Shaping a minibinder against sarcosine oxidase subunit gamma

An exposed beta strand poses a particular chemical problem: its backbone offers hydrogen bonds, but a partner must displace water to make them while also fitting the side chains on either face. The site here, on sarcosine oxidase subunit gamma from Rhodospirillales, is such a strand, flanked by a helix and by loops at both ends of the chain. All structures and outcomes below are computed, so each ranking reflects a predicted interface and no affinity has been measured.

Target sequence: MLDVSLPALRAMAHFAPLPIRSIASLASRQPVGLELPSAGKRLGNILWNGPNSWLFLDTEAAELAARIGASVTDQSDGLFSFAVTGPFAVVILKKLLPIDIERFAPDDVAITSAAHIGVRVWREGDAYILACFRSFAGALHHALAEAAEEFTSGRG

Starting binder, 68 residues: MKIYEIKKGDKLIEVFLKQVGNELYVKIIVRDKDGNPISSLYAQSPIKSEKEKKKIIKLIKNFVKKVN

This is the structural model for those sequences.
């Protein structure tokens, strides 16, 4: 894995798969006894995921369901995530995503597309996380690589 | 151009290099056992001479050999 500094060079962009993580999905029109983020936002480990829908990162679906007394779906195997990092991350994502990524706040969440692939976008520290359905993971990596070509093969 | 590759278990690490003017551009791609890219790293360095370029290439090869 390429997770350490490359000596003598500046890393400008890195696309890395994230490990499988426990992800639970809640859809409910009824109050569930939790503070939930508003549209386009995250609150801690909870991401807005569309109308009346939220994703809980690093959360076991069965444990959440038991705590709140509501039906919760396990999404851990359905989603695949890439971390995009480095000084060129924003310019690459700006070319790829139809959102104003330059103004994307640490607690922002977007549901959008990258090269016709549905993605969810959020931040973890300095990393931008792009998640898609697992079957599209290869295509998403290809789209990221294509978007990077302009900035990583001879900017002059 | 690809200047180096090495197998690490069932993964393949490829190193590509291009020089434009006084800047060296490096791309390192990790592929799974089926040949699909799973990770990409893009890096660059200013270079002053061919000696420096050769030293950087050696450092990259040694770095890639040490990866997991």
């Amino acid at each position: 894995m390429l997770d350490v500094s490359l000596p003598a060079l500046r890393a400008m962009a890195h696309f890395a798969p994230l490990p499988i993580r426990s992800i639970a999905s809640l859809a409910s029109r009824q109050p569930v006894g939790l503070e939930l983020p508003s549209a386009g936002k995250r609150l801690g480990n909870i991401l807005w995921n569309g109308p009346n829908s939220w994703l809980f990162l690093d959360t076991e679906a069965a444990e959440l369901a038991a705590r709140i007394g509501a039906s919760v779906t396990d999404q851990s195997d359905g989603l695949f995530s890439f971390a995009v990092t480095g000084p060129f991350a924003v310019v690459i994502l700006k070319k790829l995503l139809p959102i104003d990524i330059e103004r994307f706040a640490p607690d922002d969440v977007a549901i959008t597309s990258a090269a016709h692939i549905g993605v969810r976008v959020w931040r973890e520290g300095d990393a931008y996380i792009l998640a898609c359905f697992r079957s599209f993971a290869g295509a998403l990596h290809h789209a990221l690589a294509e978007a990077a070509e302009e900035f990583t093969s001879g900017r002059g | 151009m690809k200047i180096y590759e090495i197998k690490k278990g069932d993964k393949l690490i490829e190193v590509f290099l291009k020089q434009v003017g006084n800047e060296l551009y490096v791309k390192i791609i990790v592929r799974d056992k089926d040949g699909n890219p799973i990770s990409s790293l893009y890096a660059q360095s200013p270079i002053k001479s061919e000696k420096e370029k050769k030293k950087i290439i050696k450092l990259i090869k040694n770095f890639v050999k040490k990866v997991n």

In the starting model, the binder's fourth strand pairs with the target's strand from R10 to F15. The binder's helix lies against the target's N-terminal loop, and its second and third strands reach toward the target's C-terminal end. Each trial makes one or more replacements in the running best and is compared with it.

Trial 1. K18E ranks far lower than the starting design. K18, on the binder's second strand, donates a hydrogen bond to the backbone of target S153. Glutamate cannot donate that bond and reverses the charge in a region that includes target E149, which may be why it fails to suit. The variant yields no reliable binding geometry, so its contacts cannot be examined.

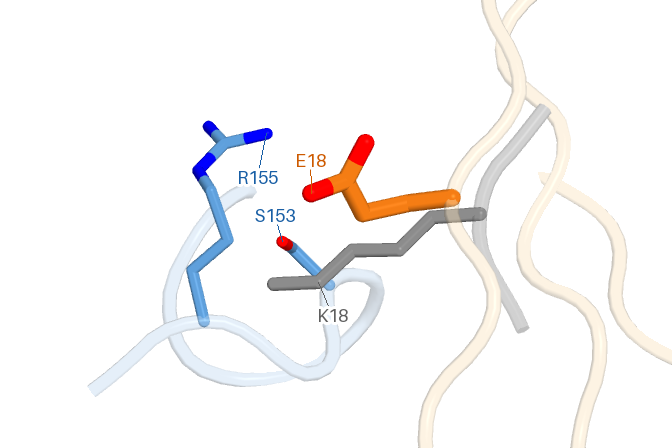
K18E near target S153 and R155, with the old side chain in gray, the new one in orange and target residues in blue. In every panel, a dashed line is a polar contact in that particular model; the text counts only contacts that most of the models share.

Trial 2. With Y42I, predicted affinity decreases sharply. Binder Y42 sits in the pairing strand, its ring bridging target A13 and F15 on the strand and A148 and T152 on the helix. Isoleucine keeps the backbone bonds to M12 and A13 but no longer reaches the helix, and binder K18 and S39 lose their hydrogen bonds. The position appears to need reach as well as hydrophobicity.

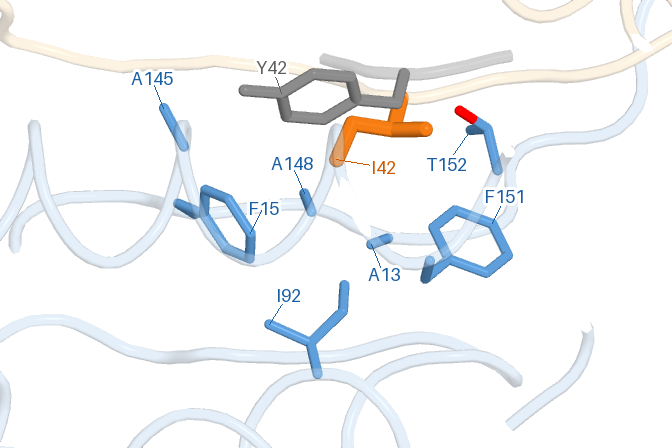
Y42I among target residues including A13, F15, A148 and T152.

Trial 3. Y25F leaves the ranking essentially unchanged. On the binder's third strand, phenylalanine rests against target T152 and G154 as tyrosine did, and adds S153. The hydroxyl seems dispensable in this setting, but removing it brings no gain, and the starting design remains the running best.

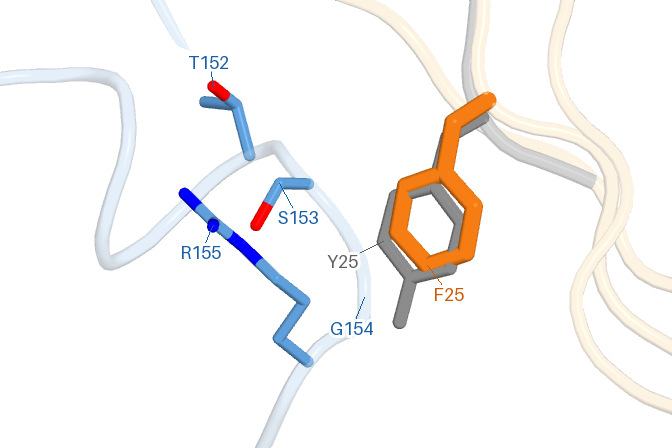
Y25F beside target T152, S153, G154 and R155.

Trial 4. P37G ranks higher and becomes the running best. At this end of the binder's pairing strand, glycine keeps the backbone hydrogen bond to target H141 while giving up the proline ring's contact with it. Binder F63 trades target V4 for D3, Y25 loses T152, and S39 loses its bond to H14. These contacts do not explain the gain; a more flexible backbone may let the strand settle more comfortably.

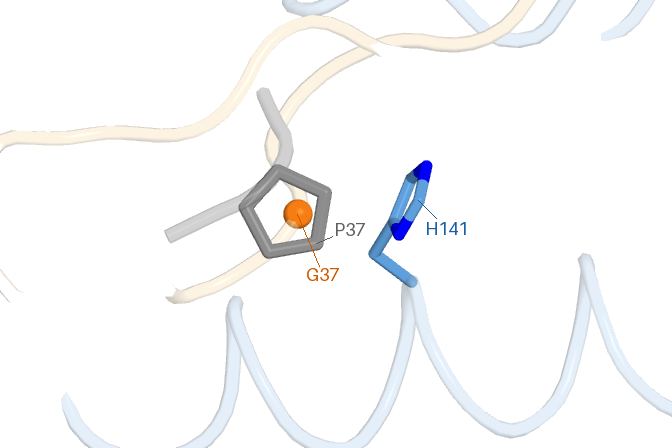
P37G next to target H141.

Trial 5. For P46D, the predicted effect is neutral. Binder P46, at the other end of the pairing strand, has no persistent contact with the target, and aspartate only grazes target R10. The opposite charges form no salt bridge, and the replacement is not kept.

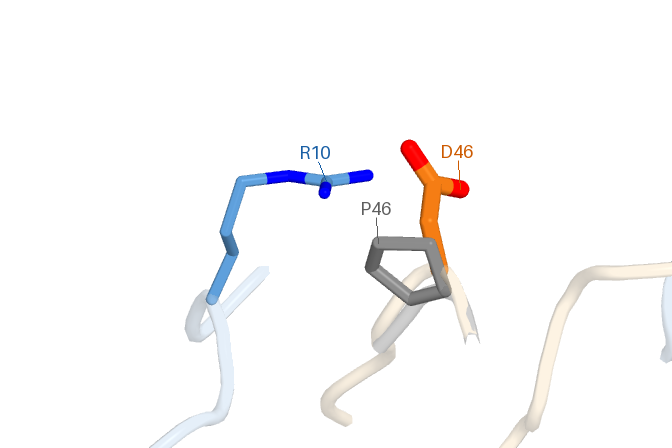
P46D near target R10.

Trial 6. I38E is expected to reduce affinity. Both side chains at this position in the binder's pairing strand make only marginal contact with target P17, F82 and H141, but the neighboring binder S39 loses its hydrogen bond to the F15 backbone. A carboxylate may be poorly accommodated beside these largely nonpolar groups, or may support the strand less well than isoleucine.

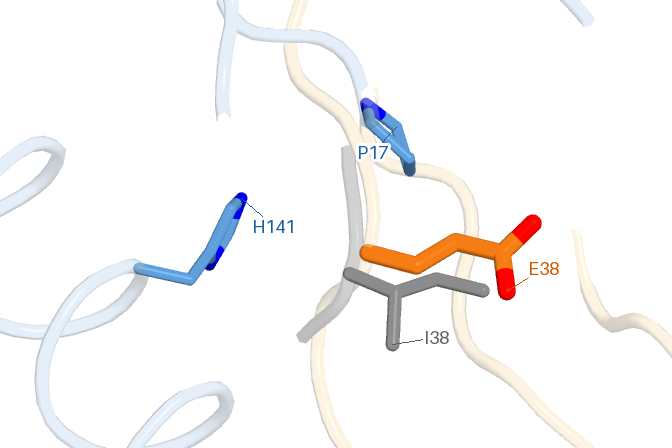
I38E near target P17 and H141.

Trial 7. The pair S40V/N68V ranks lower than the running best. Binder S40 pairs with the backbone of target F15 and also hydrogen bonds to H141. Valine preserves the pairing and leans against F15, but has no hydroxyl for H141. At the binder's C-terminus, V68 loses the faint contact N68 had with target M1. The missing H141 bond is a plausible cause, though the two replacements are not separated here.

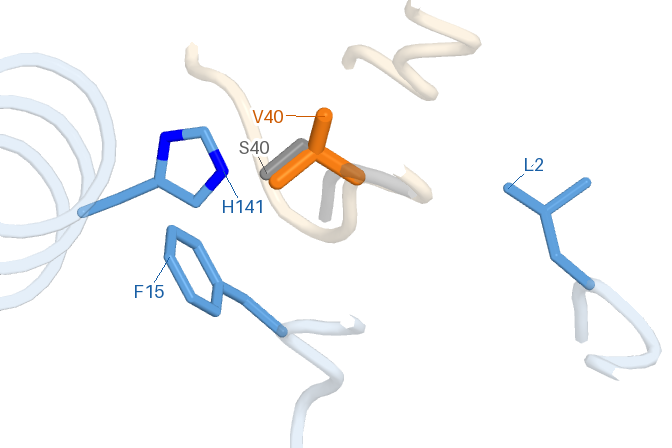
S40V with target L2, F15 and H141.

Trial 8. Q44E produces no appreciable change in predicted affinity. Glutamate retains the binder strand's backbone bond to target R10 and its contact with M12, and adds a salt bridge to R10. The cost of desolvating the charges may cancel their attraction. The running best still carries only P37G.

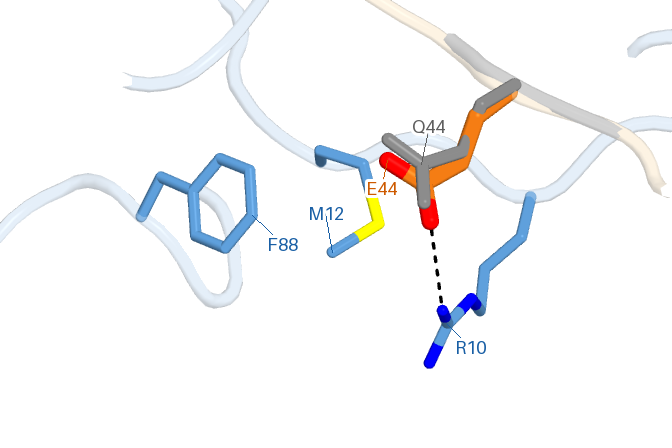
Q44E with target R10, M12 and F88.

Trial 9. Predicted affinity increases with S39E/Q44V, and both replacements are carried forward. Binder S39 made a hydrogen bond to the backbone of target F15. The longer glutamate instead lies against M1, L2, A16 and P17 and bonds to H14 and the L2 backbone, linking the target's N-terminus to its strand. V44 keeps glutamine's contacts with R10 and M12, while binder K18 loses its bond to S153. The new network at 39 is the more visible change, but valine's preference for strands could also contribute.

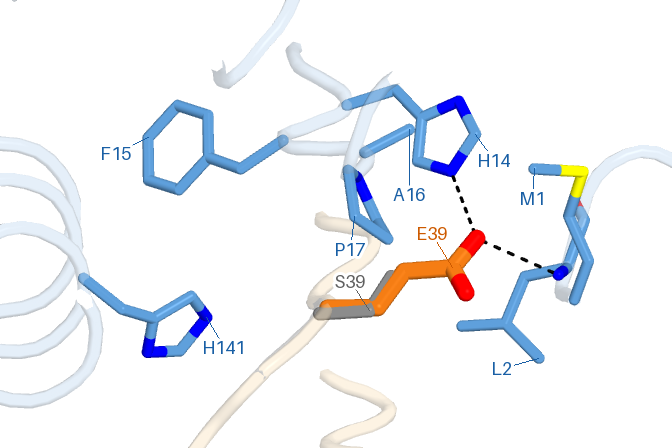
S39E among target residues including M1, L2, H14, A16 and P17.

Trial 10. The predicted effect of F63A is positive, and it joins the running best. From the binder's helix, F63 lay across target V4, S5, L6 and P7, whereas alanine touches only V4. Binder L41 and L59 also lose contacts with this loop. Elsewhere, binder K18 regains the S153 backbone, Y25 regains G154, and E23 forms a salt bridge with R10. Removing the bulky ring may allow the binder as a whole to seat better.

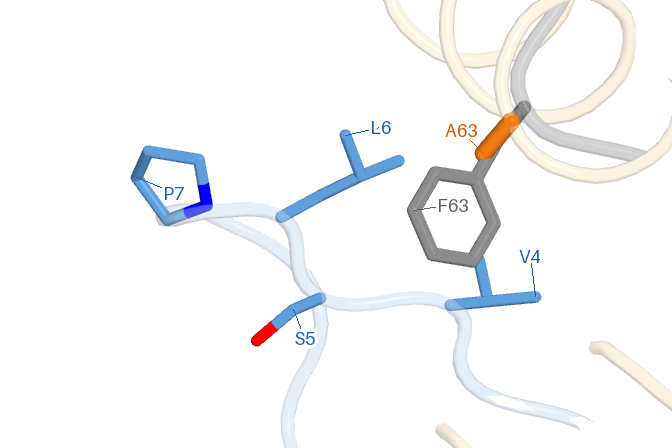
F63A against target V4, S5, L6 and P7.

Trial 11. S40G ranks far lower. The binder's backbone still pairs with target F15, but position 40 loses its hydrogen bond to H141, and a new backbone bond from binder E39 to H141 does not make up the difference. The E23 salt bridge with R10 also disappears. Valine and glycine both lack the hydroxyl, which suggests that it matters; glycine may additionally loosen the middle of the strand.

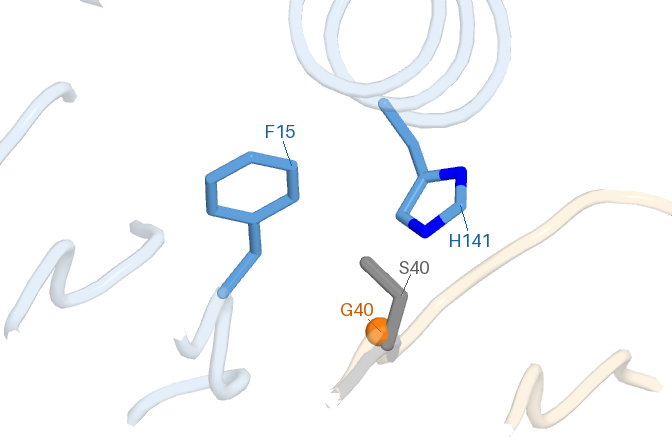
S40G beside target F15 and H141.

Trial 12. I29V ranks about level with the running best and is not retained. Either side chain on the binder's third strand just brushes target H141, so one carbon fewer changes little locally. Binder E23 and V44 lose side-chain contacts with R10 without an evident penalty, suggesting that those contacts are secondary.

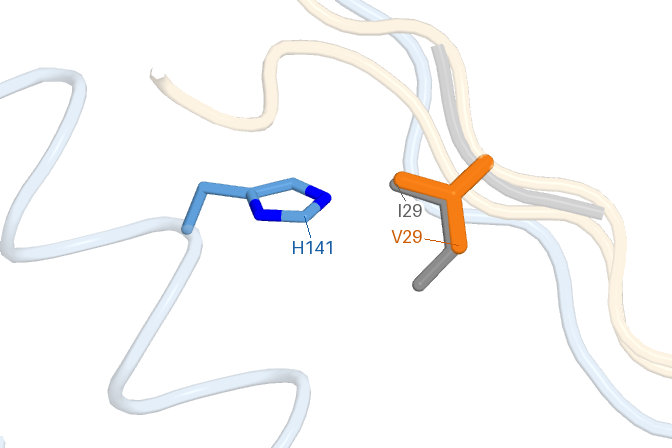
I29V near target H141.

Trial 13. E39I is expected to reduce affinity greatly. Isoleucine cannot reproduce the binder glutamate's hydrogen bonds to target H14 and the L2 backbone. The binder moves to a different position on the target, with I39 pairing with the F15 backbone and nestling against F15, H141, L144 and A145. This more hydrophobic arrangement seems a poor substitute for the polar link to the target's N-terminus.

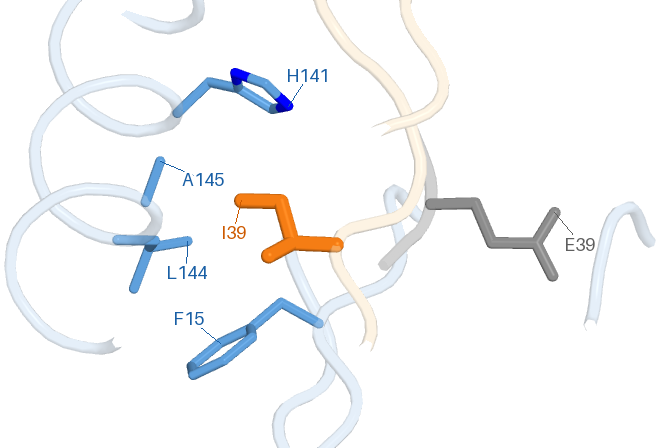
E39I with target F15, H141, L144 and A145, the old binder superimposed on the new pose.

Trial 14. For Y25F/P46D, the predicted effect is strongly negative. In the running best, binder Y25 contacts target M12, S153 and G154, and P46 lies at the fringe of A8 and R10. The variant has no dependable modelled placement, so contacts offer no explanation. Each replacement was neutral alone in an earlier design; either their combination or the changed background could be responsible.

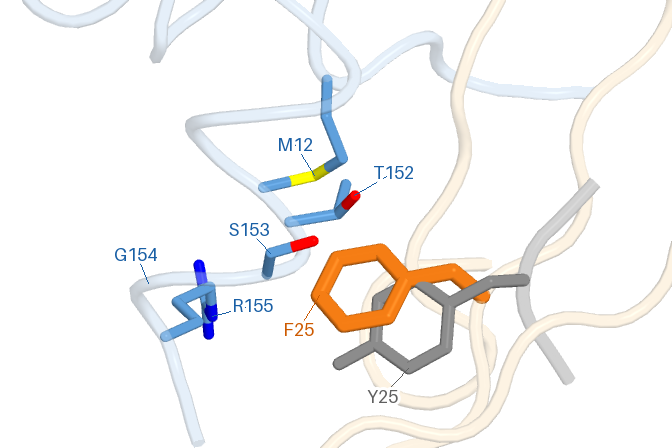
Y25F with target M12, T152, S153, G154 and R155.

Trial 15. Predicted affinity decreases steeply with S45P. Binder S45 hydrogen bonds to the backbone of target A8, just past the paired segment, and with proline the complex can no longer be modelled with confidence. Proline has neither a hydroxyl nor an amide hydrogen, and its ring restricts the backbone, so it probably both removes that bond and distorts the strand.

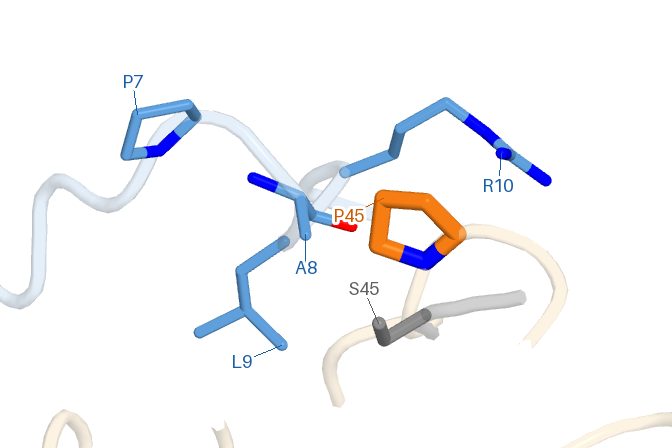
S45P near target P7, A8, L9 and R10, the variant superimposed on the earlier design's pose.

Trial 16. G37P/E39D ranks far below the running best. Binder G37 now only skims target G138 and H141, and proline restores the ring contact with H141. Aspartate keeps glutamate's bonds to H14 and the L2 backbone, losing only A16. So small a contact change hardly accounts for the outcome. A stiffer backbone and a shorter side chain might strain the same network, but neither replacement can be blamed alone.

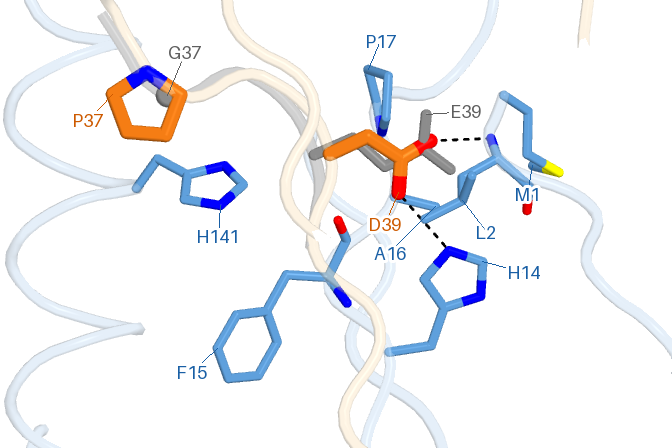
G37P/E39D with target residues including M1, L2, H14, A16, P17 and H141.

The best design overall carries P37G/S39E/Q44V/F63A. It ranks far higher than the start, and its interface is predicted with confidence.

Final binder sequence: MKIYEIKKGDKLIEVFLKQVGNELYVKIIVRDKDGNGIESLYAVSPIKSEKEKKKIIKLIKNAVKKVN

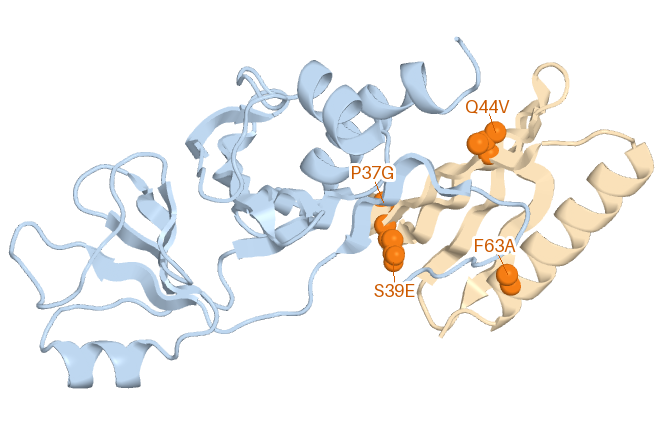
The final complex, with the target in pale blue, the binder in pale orange and side chains that differ from the start as orange spheres.

For this target, the predictions favor a binder strand that pairs with R10 through F15 and carries well-matched side chains. Binder position 42 calls for a large ring such as tyrosine, reaching target A148 and T152. Position 40 favors serine, bonded to H141, and position 39 favors glutamate, bonded to H14 and the L2 backbone. Serine at 45 and lysine at 18 secure the edges through the backbones of target A8 and S153.

Around this core, smaller can be better: glycine at binder 37 and alanine at 63 each rank higher despite making fewer direct contacts. Position 44 accepts glutamine, glutamate or valine in the settings tried, and an added salt bridge to target R10 brings no predicted benefit by itself. The predictions argue against glutamate at 18 or 38, isoleucine at 39 or 42, losing the hydroxyl at 40, and proline at 45. They also caution against assuming that replacements tolerated singly, such as Y25F and P46D, will remain so when combined in a later design.